# A nanobody interface on a glutaredoxin-like protein

The target, a glutaredoxin-like protein from an unclassified Coemansia, presents a site where acidic side chains lie among aromatic rings. The rings offer surface to bury, but covering them risks stripping water from nearby carboxylates, a cost that must be repaid with hydrogen bonds or opposite charges. A binder has to meet both demands with the same few loops.

Target sequence: MVAKRGAQRLMLTMFTHNRCQLCVHAKEALEHVRQQIPFDIKEVDIRKPGNEAWFEEYKHDVPVIHVNDEFLLWHRVDVAETVAKLQKIQESGSGQQSSAGPGDTRE

Starting nanobody: QVQLQESGGGLVQAGGSLRLSCAVSGITFDIPATYWYRQAPGKQRELVAIIYARGATTYADSAKGRFTISRDNTKNTVYLQMDNLKPEDTAVYYCNAVDRRGFYWGQGTQVTVSS

Computed backbone of the complex, before any changes:
Amino acid sequence: MVAKRGAQRLMLTMFTHNRCQLCVHAKEALEHVRQQIPFDIKEVDIRKPGNEAWFEEYKHDVPVIHVNDEFLLWHRVDVAETVAKLQKIQESGSGQQSSAGPGDTRE
Amino acid sequence: QVQLQESGGGLVQAGGSLRLSCAVSGITFDIPATYWYRQAPGKQRELVAIIYARGATTYADSAKGRFTISRDNTKNTVYLQMDNLKPEDTAVYYCNAVDRRGFYWGQGTQVTVSS
């Protein structure tokens, strides 16, 4: 897949551990997302040595997904919503949480 | 819905300090991360700092060692302490928060650093 000029490369990080059933469901949903918008992904096992800060931050909230080192979502992955969020991030070229910019409030 | 209001900006001489505030109000869900961004005229918006729900922090290279993000949970307010300010820090500073439904931006506060 070739990113458009000005589009930011999408790198996802999934914070997880081996006994996380929601993480299994999130991985399945992310494969459906990937069919619509390309991204790279790596997994971070928060229980491994060296990840203590993320363990303390996310131990009750896995799965947690960041994109380009910024928070994207946690707990559950809605495919359509996630595709829309990633498309806006890619099109903005800034890596921002919102394509609409300041003052845009969403419910 | 969540509302964000920045304050604390202004004019300051190089080497000076400012503390920005981002007051969070309205009906809130869990907020996994709160951000400070800035945008100088003619430039893209850039990340300055992140504070996560449990207190973890991340800083852009331009902010490291000079800026500190923090939160006062009793006041529902996130702060950006900016020390040793430089003219290149001149920008509108925005706070941004994310929850399970979406993201929210404040209207911004102007910081102007004179040489």

Nothing here is measured in a laboratory: structures and outcomes alike are computed predictions. Numbering is sequential along each chain and follows no antibody scheme. All edits are in the binder, and each mutant is made from and compared with the parent sequence, the best design up to that point.

At the outset, the binder's CDR1 lies against the target's strand residues Glu70, Phe71 and Trp74, and framework Tyr37 hydrogen-bonds to that Glu70. CDR2 meets the target helix carrying Trp54 and Glu57, while CDR3 touches the target's Phe71 and C-terminal tail.

## The target's strands and aromatic rings

For Tyr35Leu/Arg101Val, the predicted call is much worse. In the parent sequence, the binder's Tyr35 rests on target Glu70 and hydrogen-bonds to the backbone of target Phe71, whereas Arg101 has no lasting contact. The mutant cannot be placed reliably. Leucine has neither the ring nor the hydroxyl, which makes position 35 the likelier cause.

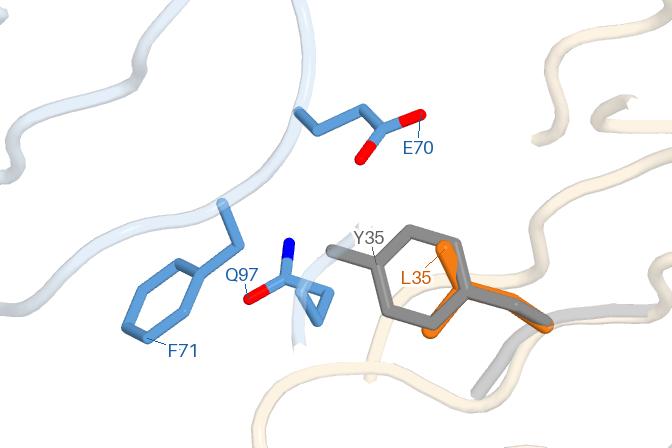
Tyr35Leu is overlaid on the parent pose near target Glu70 and Phe71, with the old side chain gray, the new one orange and target residues blue. Each close-up shows one of several predicted models, with close polar atoms joined by dashes; the text counts only contacts that most of the models share.

Compared with the parent sequence, Tyr35Phe/Tyr52Gly produces far looser predicted binding. No dependable complex emerges. Phenylalanine keeps the ring at binder position 35 but lacks the hydroxyl, and glycine removes the entire side chain that lay against target Trp54, Glu57 and His66. Either loss could be responsible.

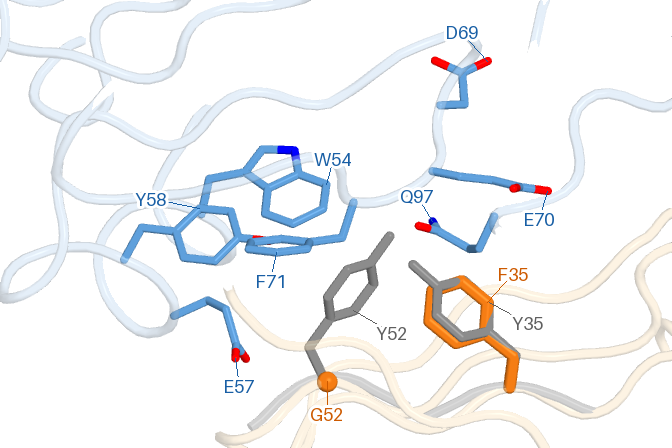
Tyr52Gly and Tyr35Phe are overlaid on the parent pose near target Trp54, Glu57, Glu70 and Phe71.

After Ala53Val/Tyr104Ala, the binder is expected to hold the target more loosely than the parent sequence does. Valine in CDR2 keeps the backbone hydrogen bond to target Glu57 and adds packing on target Trp74, while position 104 makes no steady contact before or after. These contacts do not explain the decline.

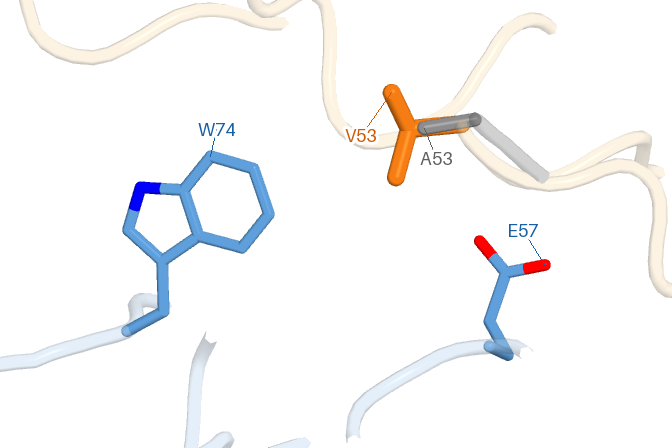
Ala53Val is shown with target Glu57 and Trp74.

The computed call on Ala33Leu/Tyr52Arg is much worse. The binder's Ala33 only grazes target Phe71, and Tyr52 covers target Trp54, Glu57 and His66. With the mutant's position uncertain, the cause is open: arginine may be a poor substitute for the ring despite the nearby acid, or leucine may crowd CDR1.

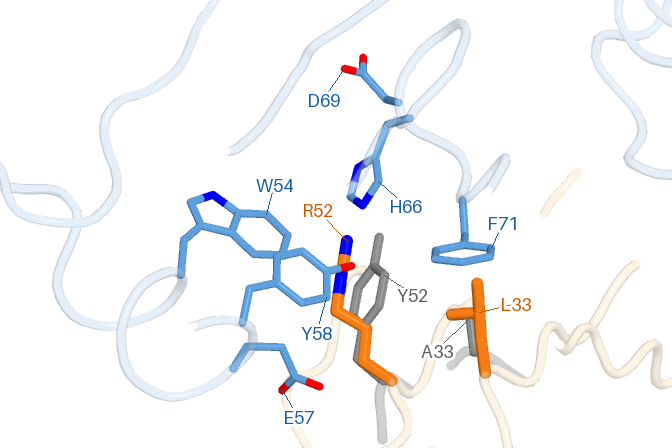
Tyr52Arg and Ala33Leu are overlaid on the parent pose near target Trp54, Glu57, His66 and Phe71.

Set against the parent sequence, Ala53Ser/Val98Arg gives much weaker modelled binding. The binder's Ala53 bonds to target Glu57 through its backbone, which serine could in principle still do. Val98 in CDR3 packs against target Phe71, and the broad, charged head of arginine may fit there poorly. No reliable pose is available to test this.

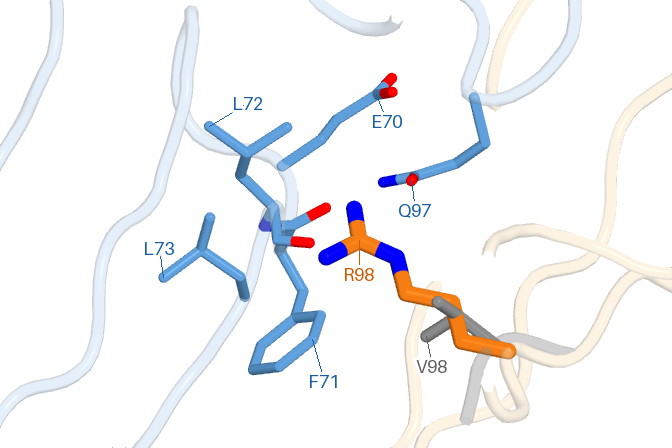
Val98Arg is overlaid on the parent pose near target Glu70, Phe71 and Leu72.

With Val98Arg/Phe103Asn, the binder's predicted hold is far looser than that of the parent sequence. Again no convincing complex forms. The edits replace two nonpolar side chains, one on target Phe71 and the other on target Gln97 and Ser98. A second setback casts suspicion on arginine at 98, although neither mutant isolates it.

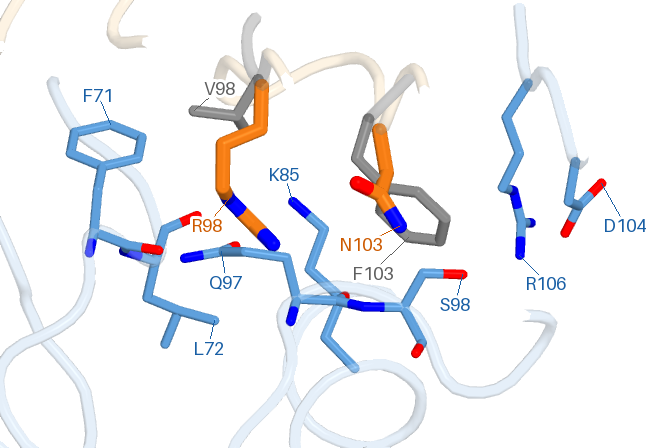
Val98Arg and Phe103Asn are overlaid on the parent pose near target Phe71, Gln97 and Ser98.

## The helix around Glu57 and the neighbouring Trp74

For Ala56Leu/Arg101Tyr, the predicted call is much better. The binder's Ala56 touched only target Glu57; leucine keeps the backbone hydrogen bond and spreads across the target's Ala53, Trp54 and Glu57, plausibly burying more of the helix. Tyr101 merely brushes target Lys85, but the pose shifts, and binder Arg100 gains a salt bridge to target Glu81 and a backbone hydrogen bond to that lysine. Either edit may contribute, and both pass into the new parent sequence.

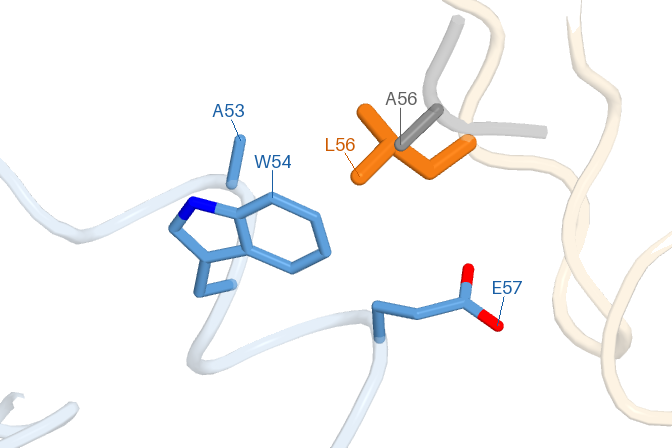
Ala56Leu is shown with the target's Ala53, Trp54 and Glu57.

Relative to this parent sequence, Asp30His/Pro32Asn produces looser predicted binding. Histidine packs on target Trp74 as aspartate did, but asparagine keeps only the target Phe71 contact, where proline reached both rings. A polar amide probably suits this aromatic patch less well. New contacts from binder Arg54 to the target's Glu57 backbone, and from binder Trp105 to target Gln96, do not compensate.

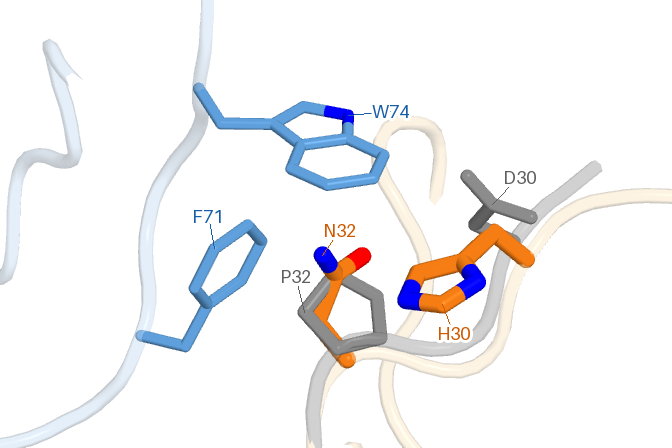
Pro32Asn and Asp30His are shown with target Phe71 and Trp74.

After Arg54Tyr/Asp99Trp, the binder is expected to grip far more loosely than the parent sequence. The binder's Arg54 packs on target Glu57, bonds to it through the backbone and forms a salt bridge with target Asp61; Asp99 scarcely reaches target Lys85. The mutant has no trustworthy pose. Tyrosine cannot supply the charge, and tryptophan adds considerable bulk to CDR3.

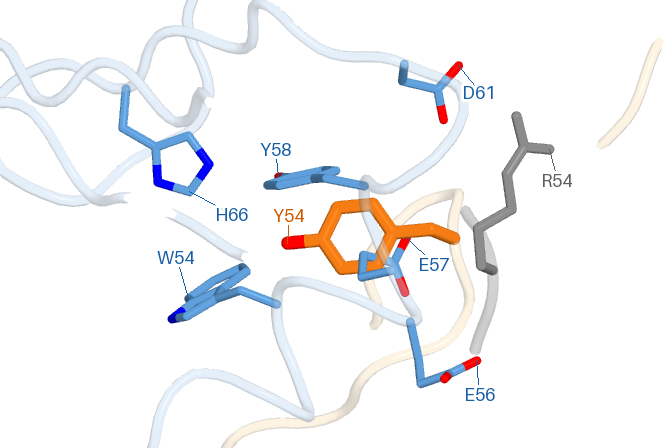
Arg54Tyr is overlaid on the parent pose near target Glu56, Glu57 and Asp61.

The computed call on Pro32Lys/Leu56Pro is much worse. Its binding geometry is unresolved. Lysine brings a charge to the position that packed on target Phe71 and Trp74. Proline removes leucine's reach across the helix and lacks a backbone NH, so it probably also disturbs the hydrogen bond to target Glu57.

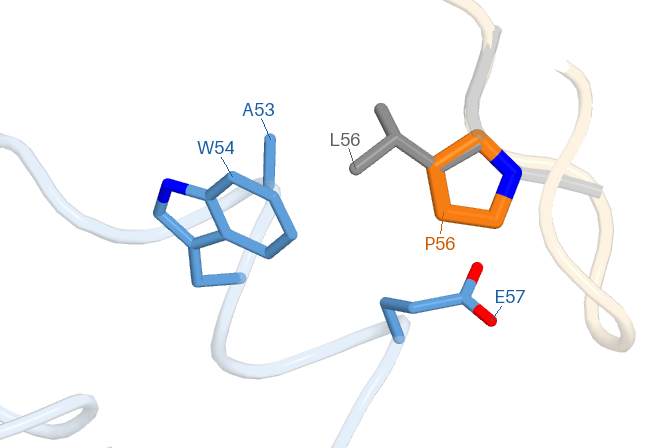
Leu56Pro is overlaid on the parent pose near the target's Ala53, Trp54 and Glu57.

Compared with the parent sequence, Arg54Tyr/Gly55Arg yields far weaker modelled binding. Both original residues bond to target Glu57 through their backbones, and the mutant finds no secure placement. Moving the positive charge one position along does not preserve the interface, perhaps because it no longer reaches target Asp61 or because the turn accommodates a large side chain poorly.

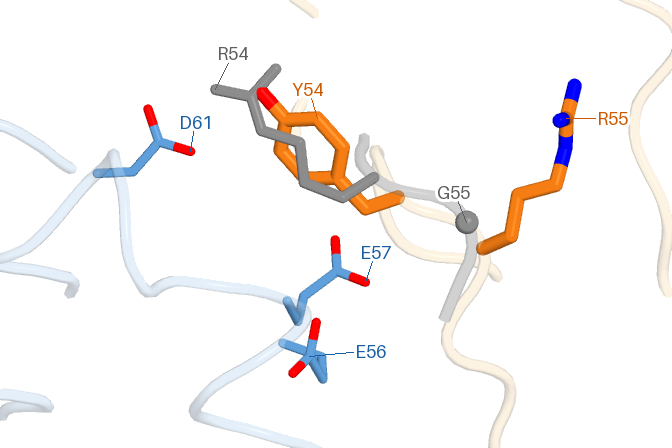
Arg54Tyr and Gly55Arg are shown with target Glu56, Glu57 and Asp61.

With Pro32Tyr/Arg54Tyr, the binder is predicted to hold on much more loosely than the parent sequence does. No reliable arrangement is found. Tyrosine might seem a natural partner for target Phe71 and Trp74, but it needs far more room than proline. Its effect cannot be separated from removing the arginine that pairs with target Asp61.

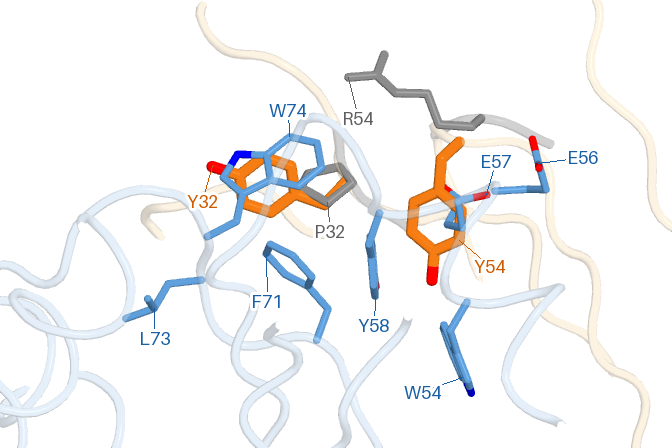
Arg54Tyr and Pro32Tyr are overlaid on the parent pose near target Glu57, Phe71 and Trp74.

For Ala53Asn/Gly55Ile, the predicted call is much worse. Both binder positions hydrogen-bond to target Glu57 through the main chain in the parent sequence, and the mutant cannot be docked with confidence. Glycine permits backbone angles that branched isoleucine resists, so distortion of the CDR2 turn is a reasonable inference.

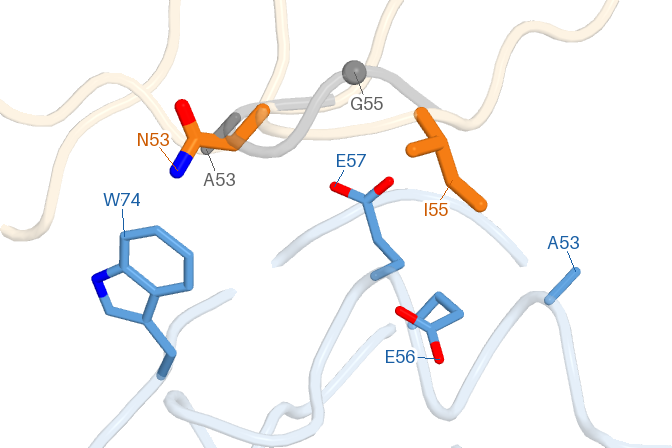
Ala53Asn and Gly55Ile are shown with target Glu56, Glu57 and Trp74.

## CDR3, Phe71 and the target's tail

Against the parent sequence, Gly55Ala/Phe103Tyr produces roughly equivalent predicted binding. Alanine gives up glycine's backbone bond and only skims target Glu57, while tyrosine packs on target Gln96 as phenylalanine now does. Binder Arg45 also loses its contact with target Gly101. Neither lost contact appears essential, and the parent sequence is retained.

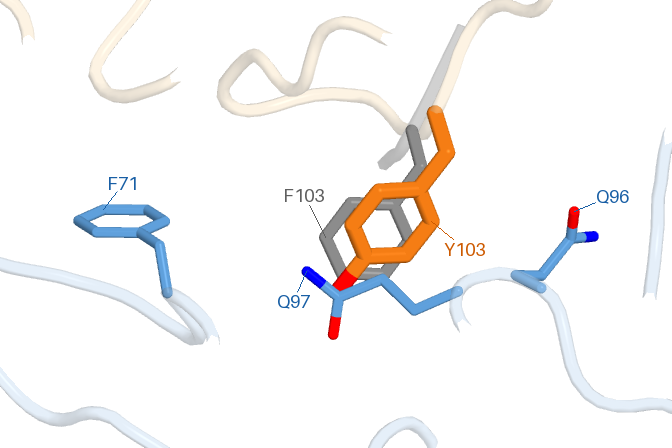
Phe103Tyr is shown with target Phe71, Gln96 and Gln97.

After Ala33Glu/Asp99Glu, the binder's expected hold is far looser than that of the parent sequence. The original residues make only glancing contacts, with target Phe71 and Lys85 respectively, and the mutant has no credible pose. Because Asp99Glu conserves charge, the likelier problem is a new, bulkier acid at 33 facing an already acidic site.

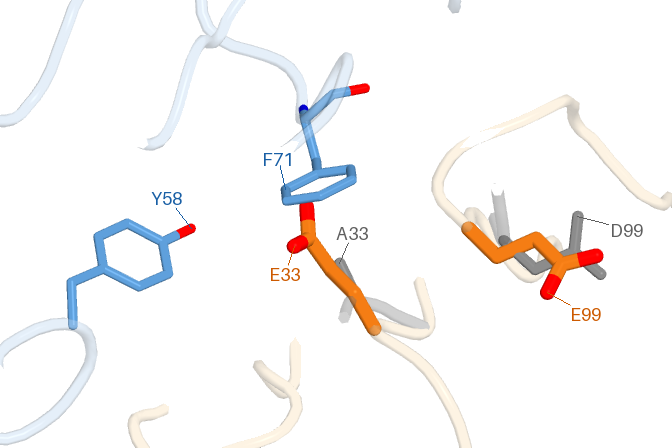
Ala33Glu and Asp99Glu are overlaid on the parent pose near target Tyr58 and Phe71.

The computed call on Val98Lys/Phe103Ser is better. Where valine touched only target Phe71, lysine packs on both Phe71 and Glu70 and forms a salt bridge with the latter. Its slender chain may fit where arginine's broader head does not, though the accompanying edits differ. Ser103 keeps just a faint contact with target Gln96. As the pose shifts, binder Arg100 gains target Leu73 and binder Asp30 leaves target Trp74. Both edits enter the parent sequence.

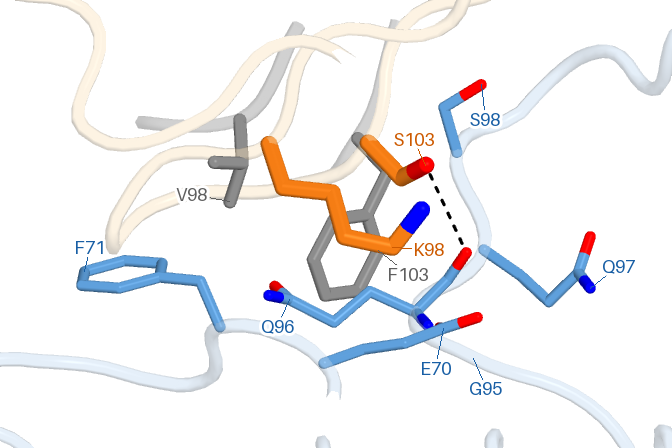
Phe103Ser and Val98Lys are shown with target Glu70, Phe71, Gln96 and Gln97.

## The acidic face opposite CDR2

Compared with the updated parent sequence, Leu56Glu/Tyr104Phe produces far looser predicted binding. The complex is no longer well defined. Binder Tyr104 has no persistent contact, whereas Leu56 covers the target's Ala53, Trp54 and Glu57. Exchanging that nonpolar cover for a carboxylate beside target Glu57 probably costs packing and adds repulsion.

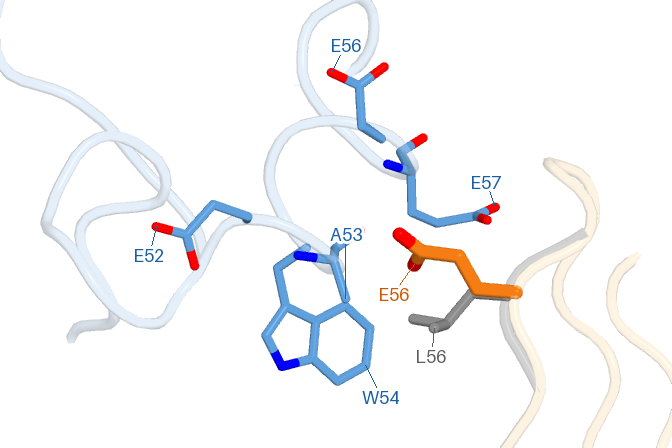
Leu56Glu is overlaid on the parent pose near the target's Ala53, Trp54, Glu56 and Glu57.

With Tyr35Ser/Arg54Tyr, the binder is modelled as holding on much more loosely than the parent sequence. No firm pose results. Serine has a hydroxyl but is probably too short to reproduce the contacts of Tyr35 with target Glu70 and Phe71, and tyrosine at 54 again forfeits the charge facing target Asp61. Each position has fared badly whenever edited, though never alone.

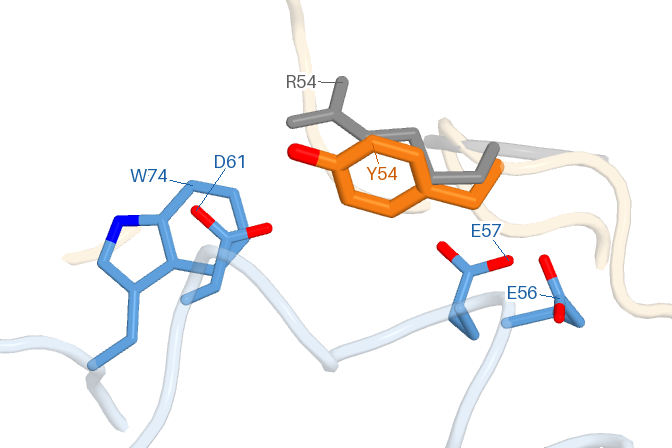
Arg54Tyr is overlaid on the parent pose near target Glu57, Asp61 and Trp74.

For Pro32Ala/Ala53Arg, the predicted call is better. Alanine preserves proline's packing on target Phe71 and Trp74. Arginine retains the backbone bond to target Glu57, lies against that same Trp74 and forms a salt bridge with target Asp61, a combination of reach and charge that valine, serine and asparagine lack. This plausibly explains the gain, although the edits are not separated. The pose shifts, binder Arg100 loses target Leu73, and both edits are kept.

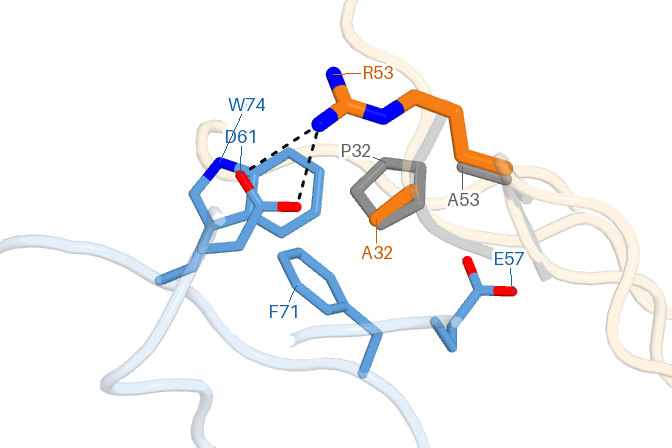
Ala53Arg and Pro32Ala are shown with target Glu57, Asp61, Phe71 and Trp74.

## The interface as a whole

The best design overall is this last mutant, which differs from the start by Pro32Ala/Ala53Arg/Ala56Leu/Val98Lys/Arg101Tyr/Phe103Ser. It is predicted to bind far better than the starting nanobody, through a confidently modelled interface.

Final nanobody: QVQLQESGGGLVQAGGSLRLSCAVSGITFDIAATYWYRQAPGKQRELVAIIYRRGLTTYADSAKGRFTISRDNTKNTVYLQMDNLKPEDTAVYYCNAKDRYGSYWGQGTQVTVSS

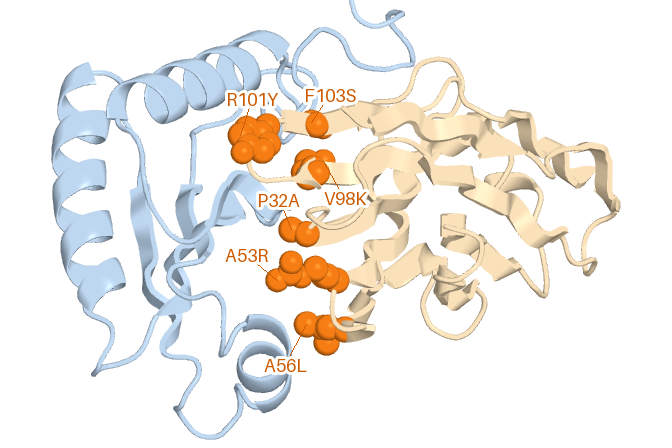
The whole final complex is shown with the target pale blue, the binder pale orange and side chains that differ from the start as orange spheres.

On the helix side, the predictions favor a CDR2 whose backbone at positions 53 to 56 gathers around target Glu57. They favor tyrosine at 52 against target Trp54, Tyr58 and His66, a small residue at 55 and nonpolar leucine at 56. Arginine is preferred at both 53 and 54: in the final model, the first makes the salt bridge to target Asp61 and the second packs on target Glu57.

On the strand side, they favor small nonpolar residues at binder positions 32 and 33 beside target Phe71, and tyrosines at 35 and 37 to hydrogen-bond with the target's Phe71 backbone and Glu70. Lysine at 98 both covers that ring and pairs with that acid. Position 103, facing the target's tail, seems more forgiving.

Since every edit comes with a partner, the cautions are inferences. The predictions argue against replacing binder Tyr35, Tyr52 or Arg54, and against acids at 33 or 56, proline at 56, bulk at 55, large or polar residues at 32, and arginine at 98. What they favor is nonpolar contact with the target's rings, with positive charge placed where it can reach a particular carboxylate.